The binder in this tutorial covers a surface where a helix lies beside strands and loops, presenting a mix of acidic, polar and hydrophobic side chains. That surface belongs to a DUF6894 domain-containing protein from Rhizobium radiobacter, and the binder is a nanobody, numbered sequentially rather than by an antibody scheme. All structures and binding verdicts here are computed, not measured.

Target sequence: MPRYFFHVRDAEGLSVDTEGAMLSDDERACIEAVQAAREMLAEKILKNEVVDGAEFEVVRGDGVLVAKIPLKSVVRFE

Starting nanobody: QVQLVETGGGLVQAGGSLRLSCAASGSTSSIYSMGWFRQAPGKEREFVATIDLSDDSTYYADSVKGRFTISRDNGKNMVYLQMHSLKPEDTAIYYCAAKRRFRRSPIVIYAYWGQGTQVTVSS

Each candidate is made from, and compared with, the best design so far, called the template. Replacements are always in the binder.

F102, in the binder's CDR3 loop, rests against A36, E39 and M40 on the target's helix. Is F102I likely to harm binding?

Result: No, it is predicted to be highly beneficial, and it enters the template. Isoleucine touches the same residues, although nearby polar contacts, including binder R100's salt bridge to target E39, disappear. A compact, branched side chain may fit the helix better than a flat ring.

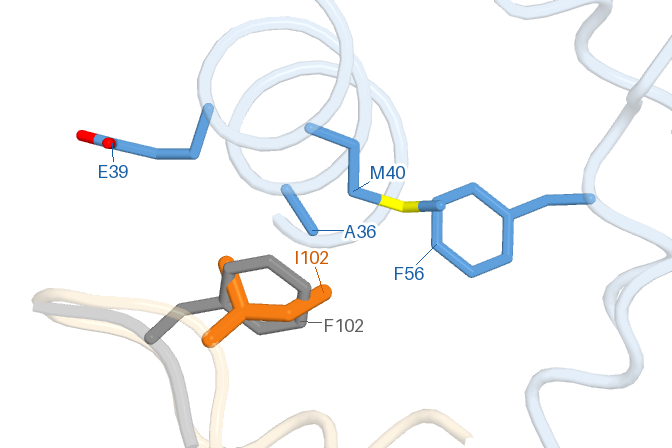
F102I beside target A36, E39, M40 and F56, with the old side chain gray, the new one orange and target residues blue. Here and below, any dashes link polar atoms that lie close in one sampled model; the text counts only contacts that most of the models share.

Y110, also in CDR3, only grazes target S15 and V16. Is Y110W a neutral change for binding?

Result: No, it is predicted to be beneficial, and is kept. Tryptophan lies against S15 and hydrogen-bonds to the backbone of V16. Its larger ring system and NH donor probably reach a strand edge that tyrosine hardly uses.

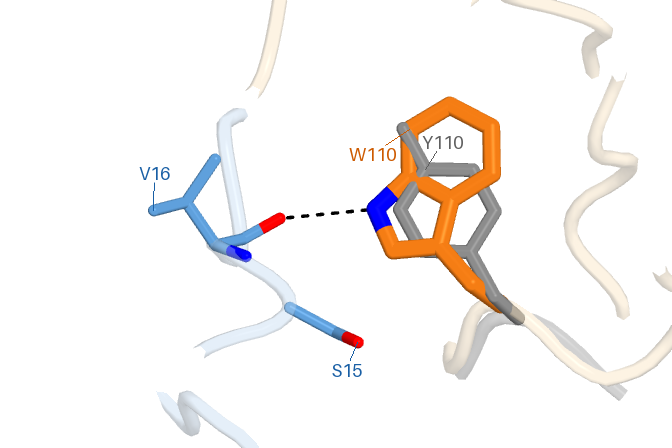
Y110W with target S15 and V16.

Binder I102 now sits on target A36, E39 and M40. Could I102L boost affinity?

Result: No, predicted binding falls, so isoleucine stays. Leucine keeps those neighbors, but binder I109 loses touch with target F56. The two side chains are isomers, so the branch position probably affects how the loop settles.

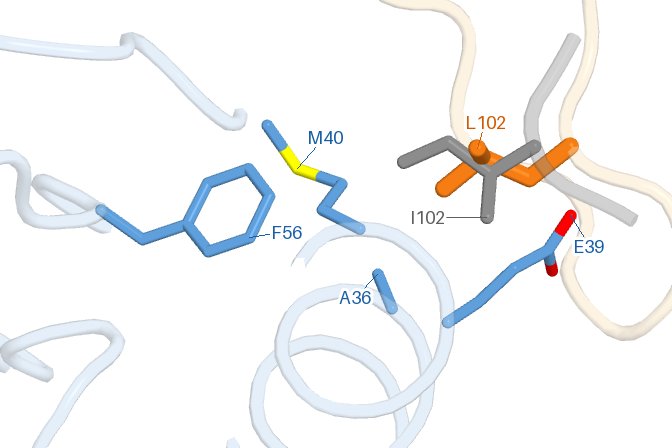
I102L with target A36, E39, M40 and F56.

In CDR2, T50 skims target T18. In CDR3, I107 nestles among target F6, E32, A36 and F56, while I109 meets M40 and F56. Is the T50H, I107S, I109F variant worse at binding than the template?

Result: Yes, it is predicted to be far worse, and is dropped. No reliable bound arrangement emerges. Shrinking one hydrophobic side chain while enlarging another may spoil the fit, but the blame cannot be divided among the three replacements.

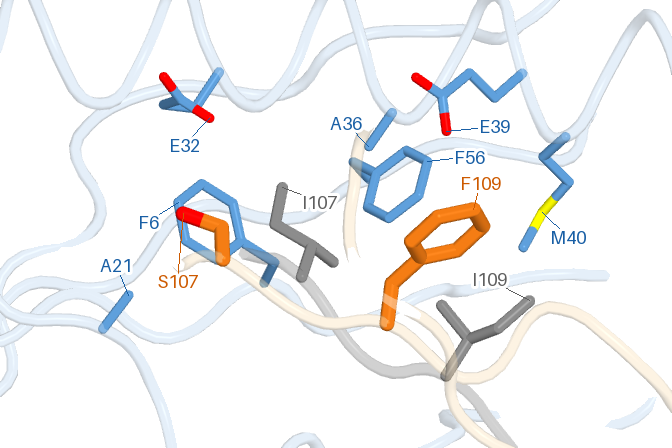
I109F and I107S with target F6, A21, E32, A36, E39, M40 and F56.

Within CDR3, R100 forms a salt bridge with target E43, R103 leans on E39, and R104 brushes E39. What is your verdict on R100G, R103S and R104K together: a help, a hindrance or neither?

Result: A large predicted hindrance, so the arginines remain. S103 still touches E39, but G100 and K104 make no lasting contact, and binder I102 slips off target A36. Removing positive charge beside an acidic helix is a plausible cause, though no single replacement is isolated.

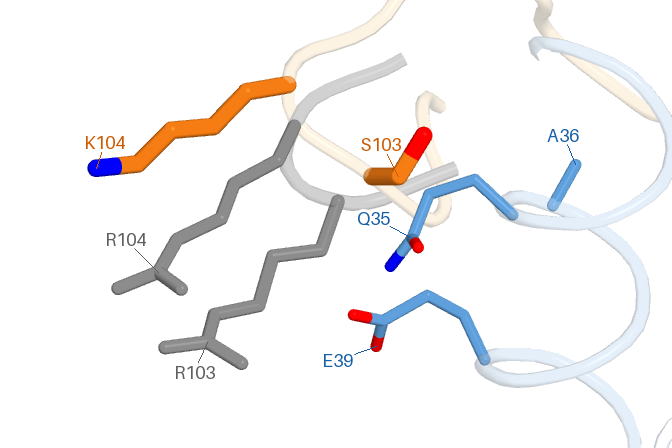
R103S and R104K with target Q35, A36 and E39.

Binder T50 makes only glancing contact with target T18. Is T50I, on its own, likely to harm binding?

Result: Yes, it is predicted to be harmful, and threonine stays. Isoleucine merely skims T18 and E19, while binder R103 comes away from target E39. The added hydrophobic bulk seems to find nothing useful to cover in this polar loop.

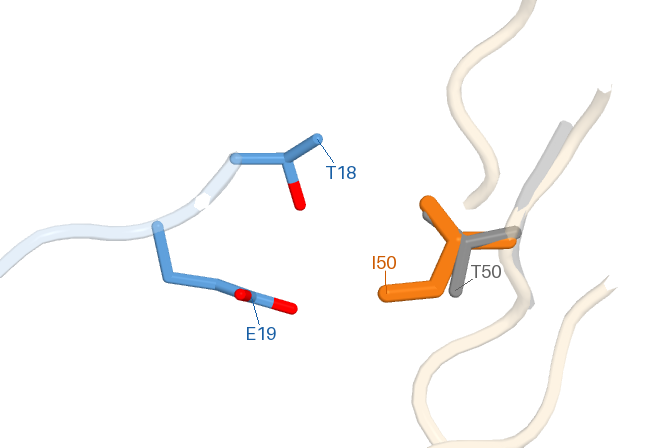
T50I with target T18 and E19.

Binder I107 fits between the target's strand residues F6 and F56 and its helix residues E32 and A36. Is I107D neutral for binding?

Result: No, it is predicted to be severely detrimental, and is discarded. The binder no longer has a dependable modelled position on the target. Aspartate would bury a charge against aromatic rings and close to the like charge of E32, both probably costly.

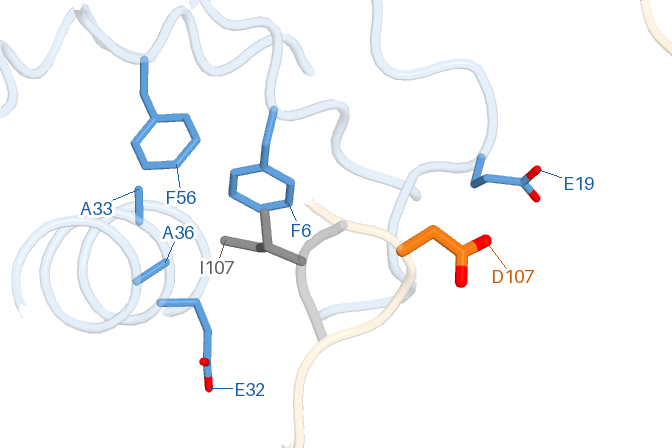
I107D, laid onto the earlier design's pose, with target F6, E19, E32, A33, A36 and F56.

Y59, in CDR2, lies against target T18. Could Y59K boost affinity?

Result: No, predicted binding stays about level, and the template keeps tyrosine. Lysine hydrogen-bonds to the backbone of T18 instead, apparently trading one modest contact for another of similar worth.

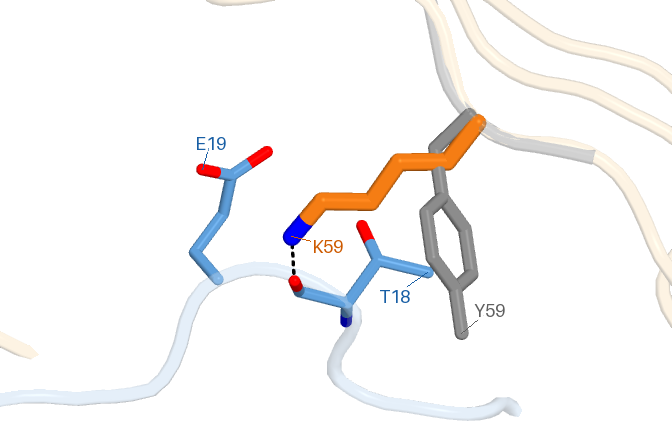
Y59K with target T18 and E19.

Binder R103 rests on target E39. Is the R103Q variant worse at binding than the template?

Result: Yes, it is predicted to be worse, and is set aside. Glutamine still touches E39 and adds a hydrogen bond to it through the binder's backbone, but binder I102 loses target M40. That lost packing, or the missing positive charge, may outweigh the added polar contacts.

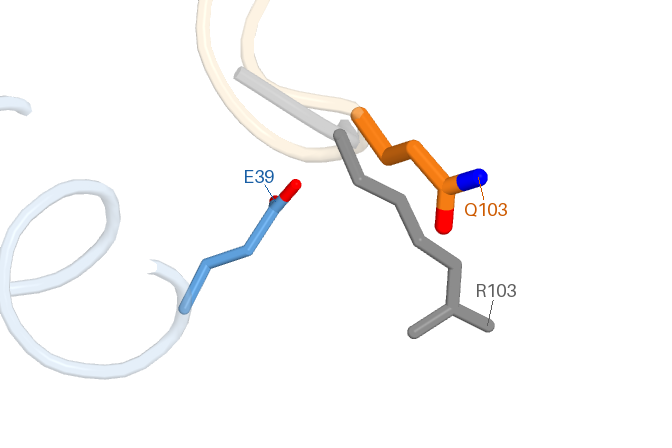
R103Q with target E39.

Binder Y59 touches target T18, I102 covers A36, E39 and M40, and R103 adjoins E39. How would you judge Y59Q, I102D and R103I together: help, hindrance or neither?

Result: A major predicted hindrance, and none is kept. The modelling finds no convincing complex. An aspartate beside E39, with the neighboring arginine gone, could well be repelled, but this candidate cannot separate the three effects.

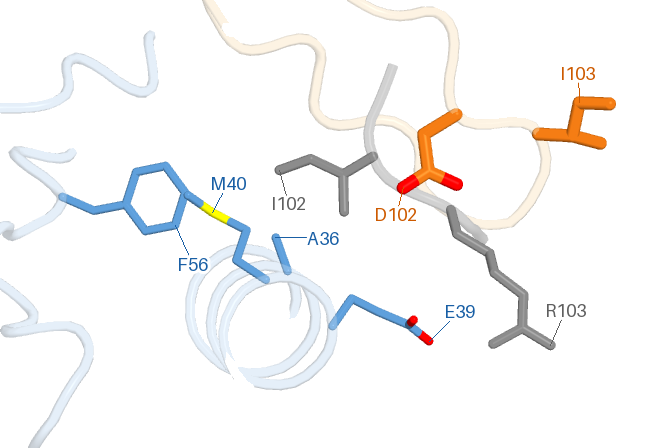
I102D and R103I, laid onto the earlier design's pose, with target A36, E39, M40 and F56.

The template's I102 spans target A36, E39 and M40. Is I102V likely to harm binding?

Result: Yes, the prediction is that it does, so isoleucine stays. Valine retains A36 and E39 but lets go of M40. It branches like isoleucine but has one carbon fewer, which probably leaves it too short.

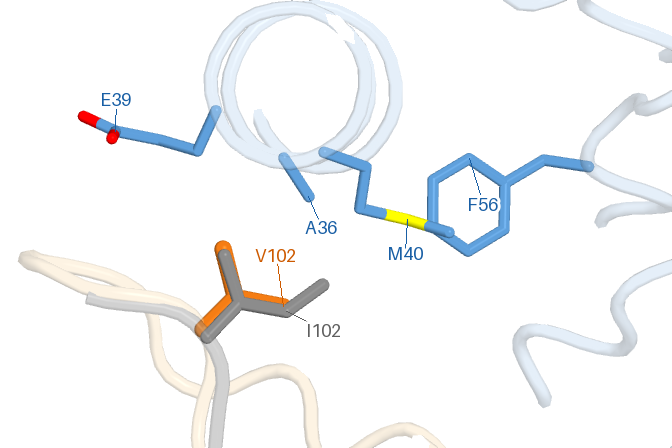
I102V with target A36, E39, M40 and F56.

D52, in CDR2, sits close to target E19, another acidic residue. Is D52R neutral as far as binding goes?

Result: No, it is predicted to be beneficial, and joins the template. Arginine forms a salt bridge with E19. The gain probably comes from turning a repulsion into an attraction.

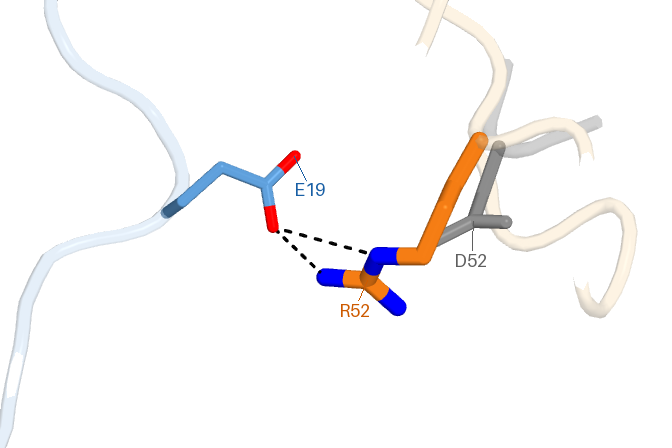
D52R with target E19.

Binder R100 pairs with E43 on the target's helix. Could R100Y boost affinity?

Result: No, predicted binding drops sharply, and arginine stays. Tyrosine finds no stable partner, and a new contact between binder V108 and target E19 does not compensate. Losing the salt bridge is the likely main cost.

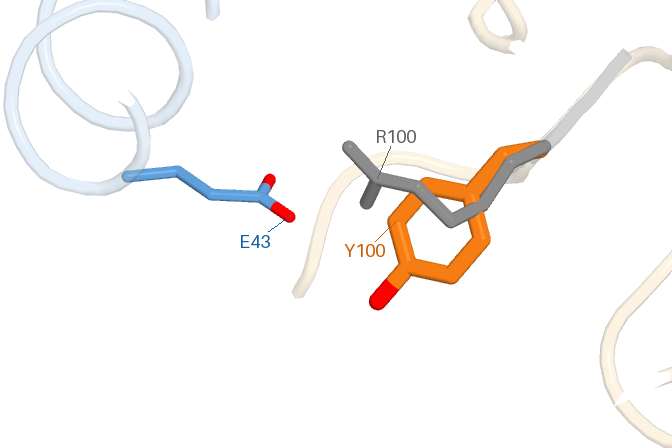
R100Y with target E43.

The side chain of binder R103 runs alongside target E39. Is the R103F variant worse at binding than the template?

Result: Yes, it is modelled as worse, and is not adopted. Its backbone hydrogen-bonds to E39, but the side-chain packing is gone and binder I102 again loses target M40. The echo of R103Q suggests that arginine both suits the local charge and helps seat its neighbor.

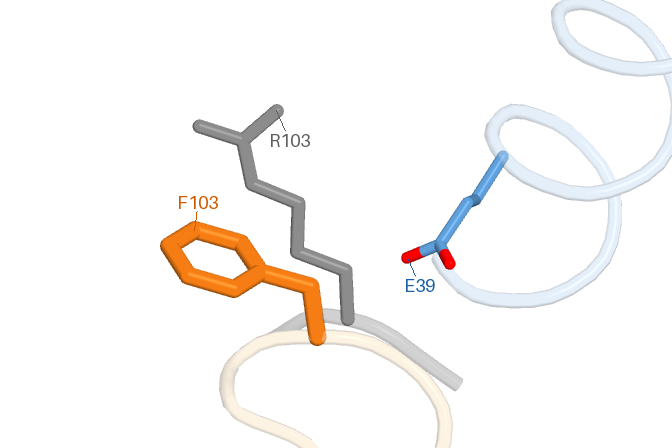
R103F with target E39.

Binder R100 still holds its salt bridge to target E43. What is your verdict on R100N: help, hindrance or neither?

Result: A predicted hindrance, leaving the template unchanged. Asparagine has no persistent target contact, and binder P106 parts from target A21. Polarity alone seems unable to replace arginine's reach and charge. The contacts do not explain why tyrosine costs more.

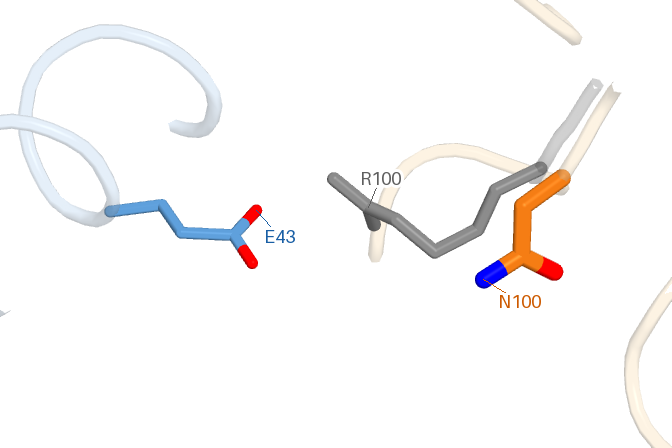
R100N with target E43.

Y32, in CDR1, lies on target E19. In CDR3, K99 hydrogen-bonds to target T18 and forms a salt bridge with E19, while S105 lightly touches E32 and A36. Are Y32F, K99Q and S105T together likely to harm binding?

Result: No, they are predicted to be beneficial, and all three enter the template. F32 stays on E19, Q99 only skirts the loop from V16 to E19, and T105 settles against Q35 and A36. Binder V108 also comes to touch E19. Threonine's extra methyl may improve packing, and binder R52 may make the lysine dispensable, but the credit belongs to the set.

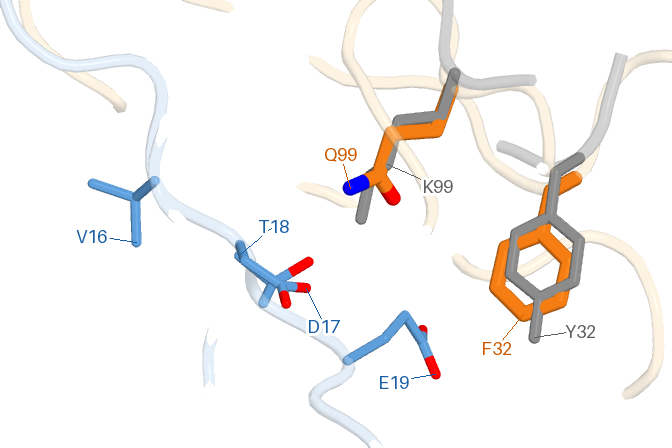
K99Q and Y32F with target V16, D17, T18 and E19.

In this updated template, I102 still contacts target A36, E39 and M40. Is I102Y neutral for binding?

Result: No, it is predicted to be detrimental, and isoleucine stays. Tyrosine keeps E39 and M40 and reaches E43 with a hydrogen bond, but leaves A36. Binder R103 loses a salt bridge to E39, T105 loses Q35, and I107 loses F56. As with the original phenylalanine, a ring seems to suit this spot less well.

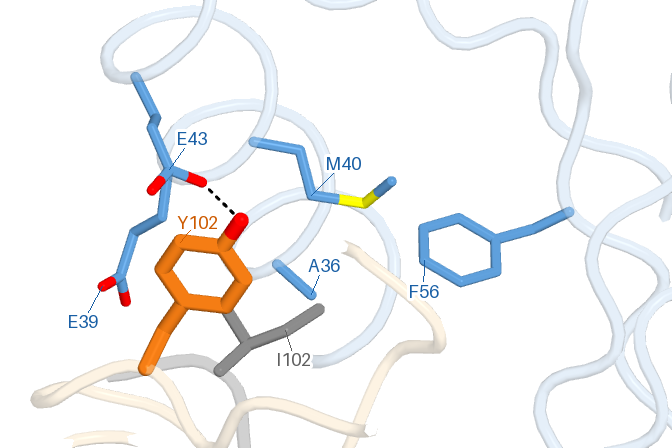
I102Y with target A36, E39, M40, E43 and F56.

The best design overall carries Y32F, D52R, K99Q, F102I, S105T and Y110W. It is predicted to bind far better than the starting nanobody, and its interface is modelled with confidence.

Final sequence: QVQLVETGGGLVQAGGSLRLSCAASGSTSSIFSMGWFRQAPGKEREFVATIRLSDDSTYYADSVKGRFTISRDNGKNMVYLQMHSLKPEDTAIYYCAAQRRIRRTPIVIWAYWGQGTQVTVSS

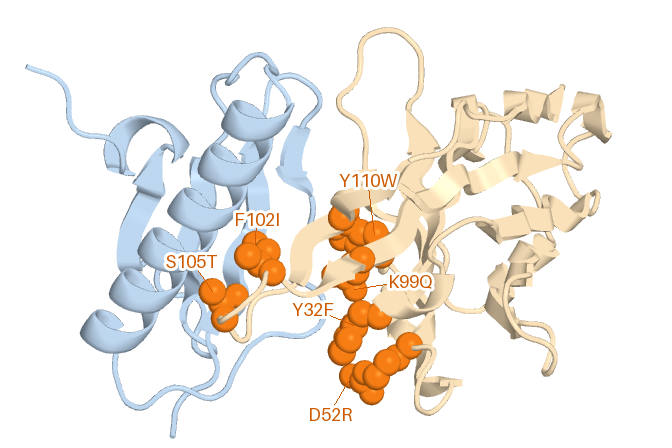
The final complex, with the target pale blue, the binder pale orange and side chains that differ from the start as orange spheres.

For this target, the predictions favor a hydrophobic CDR3 center flanked by positive charge. Binder I102, I107 and I109 cover the patch formed by target F6, A36, M40 and F56, with T105 and P106 alongside on the helix. At binder position 102, isoleucine outperforms leucine, valine, phenylalanine and tyrosine, so shape appears to matter as well as hydrophobicity.

Around that center, the predictions favor arginines at binder positions 52, 100 and 103, facing target E19, E43 and E39 respectively. They also favor tryptophan at 110, against target S15 and the V16 backbone. Position 59 accepts tyrosine or lysine, and F32, Q99 and T105 are supported only as a group.

The predictions argue against acidic side chains at binder positions 52 and 107, uncharged substitutes at 100 and 103, and isoleucine at 50. They also disfavor variants that gain hydrogen bonds while loosening the binder's packing on target M40 or F56.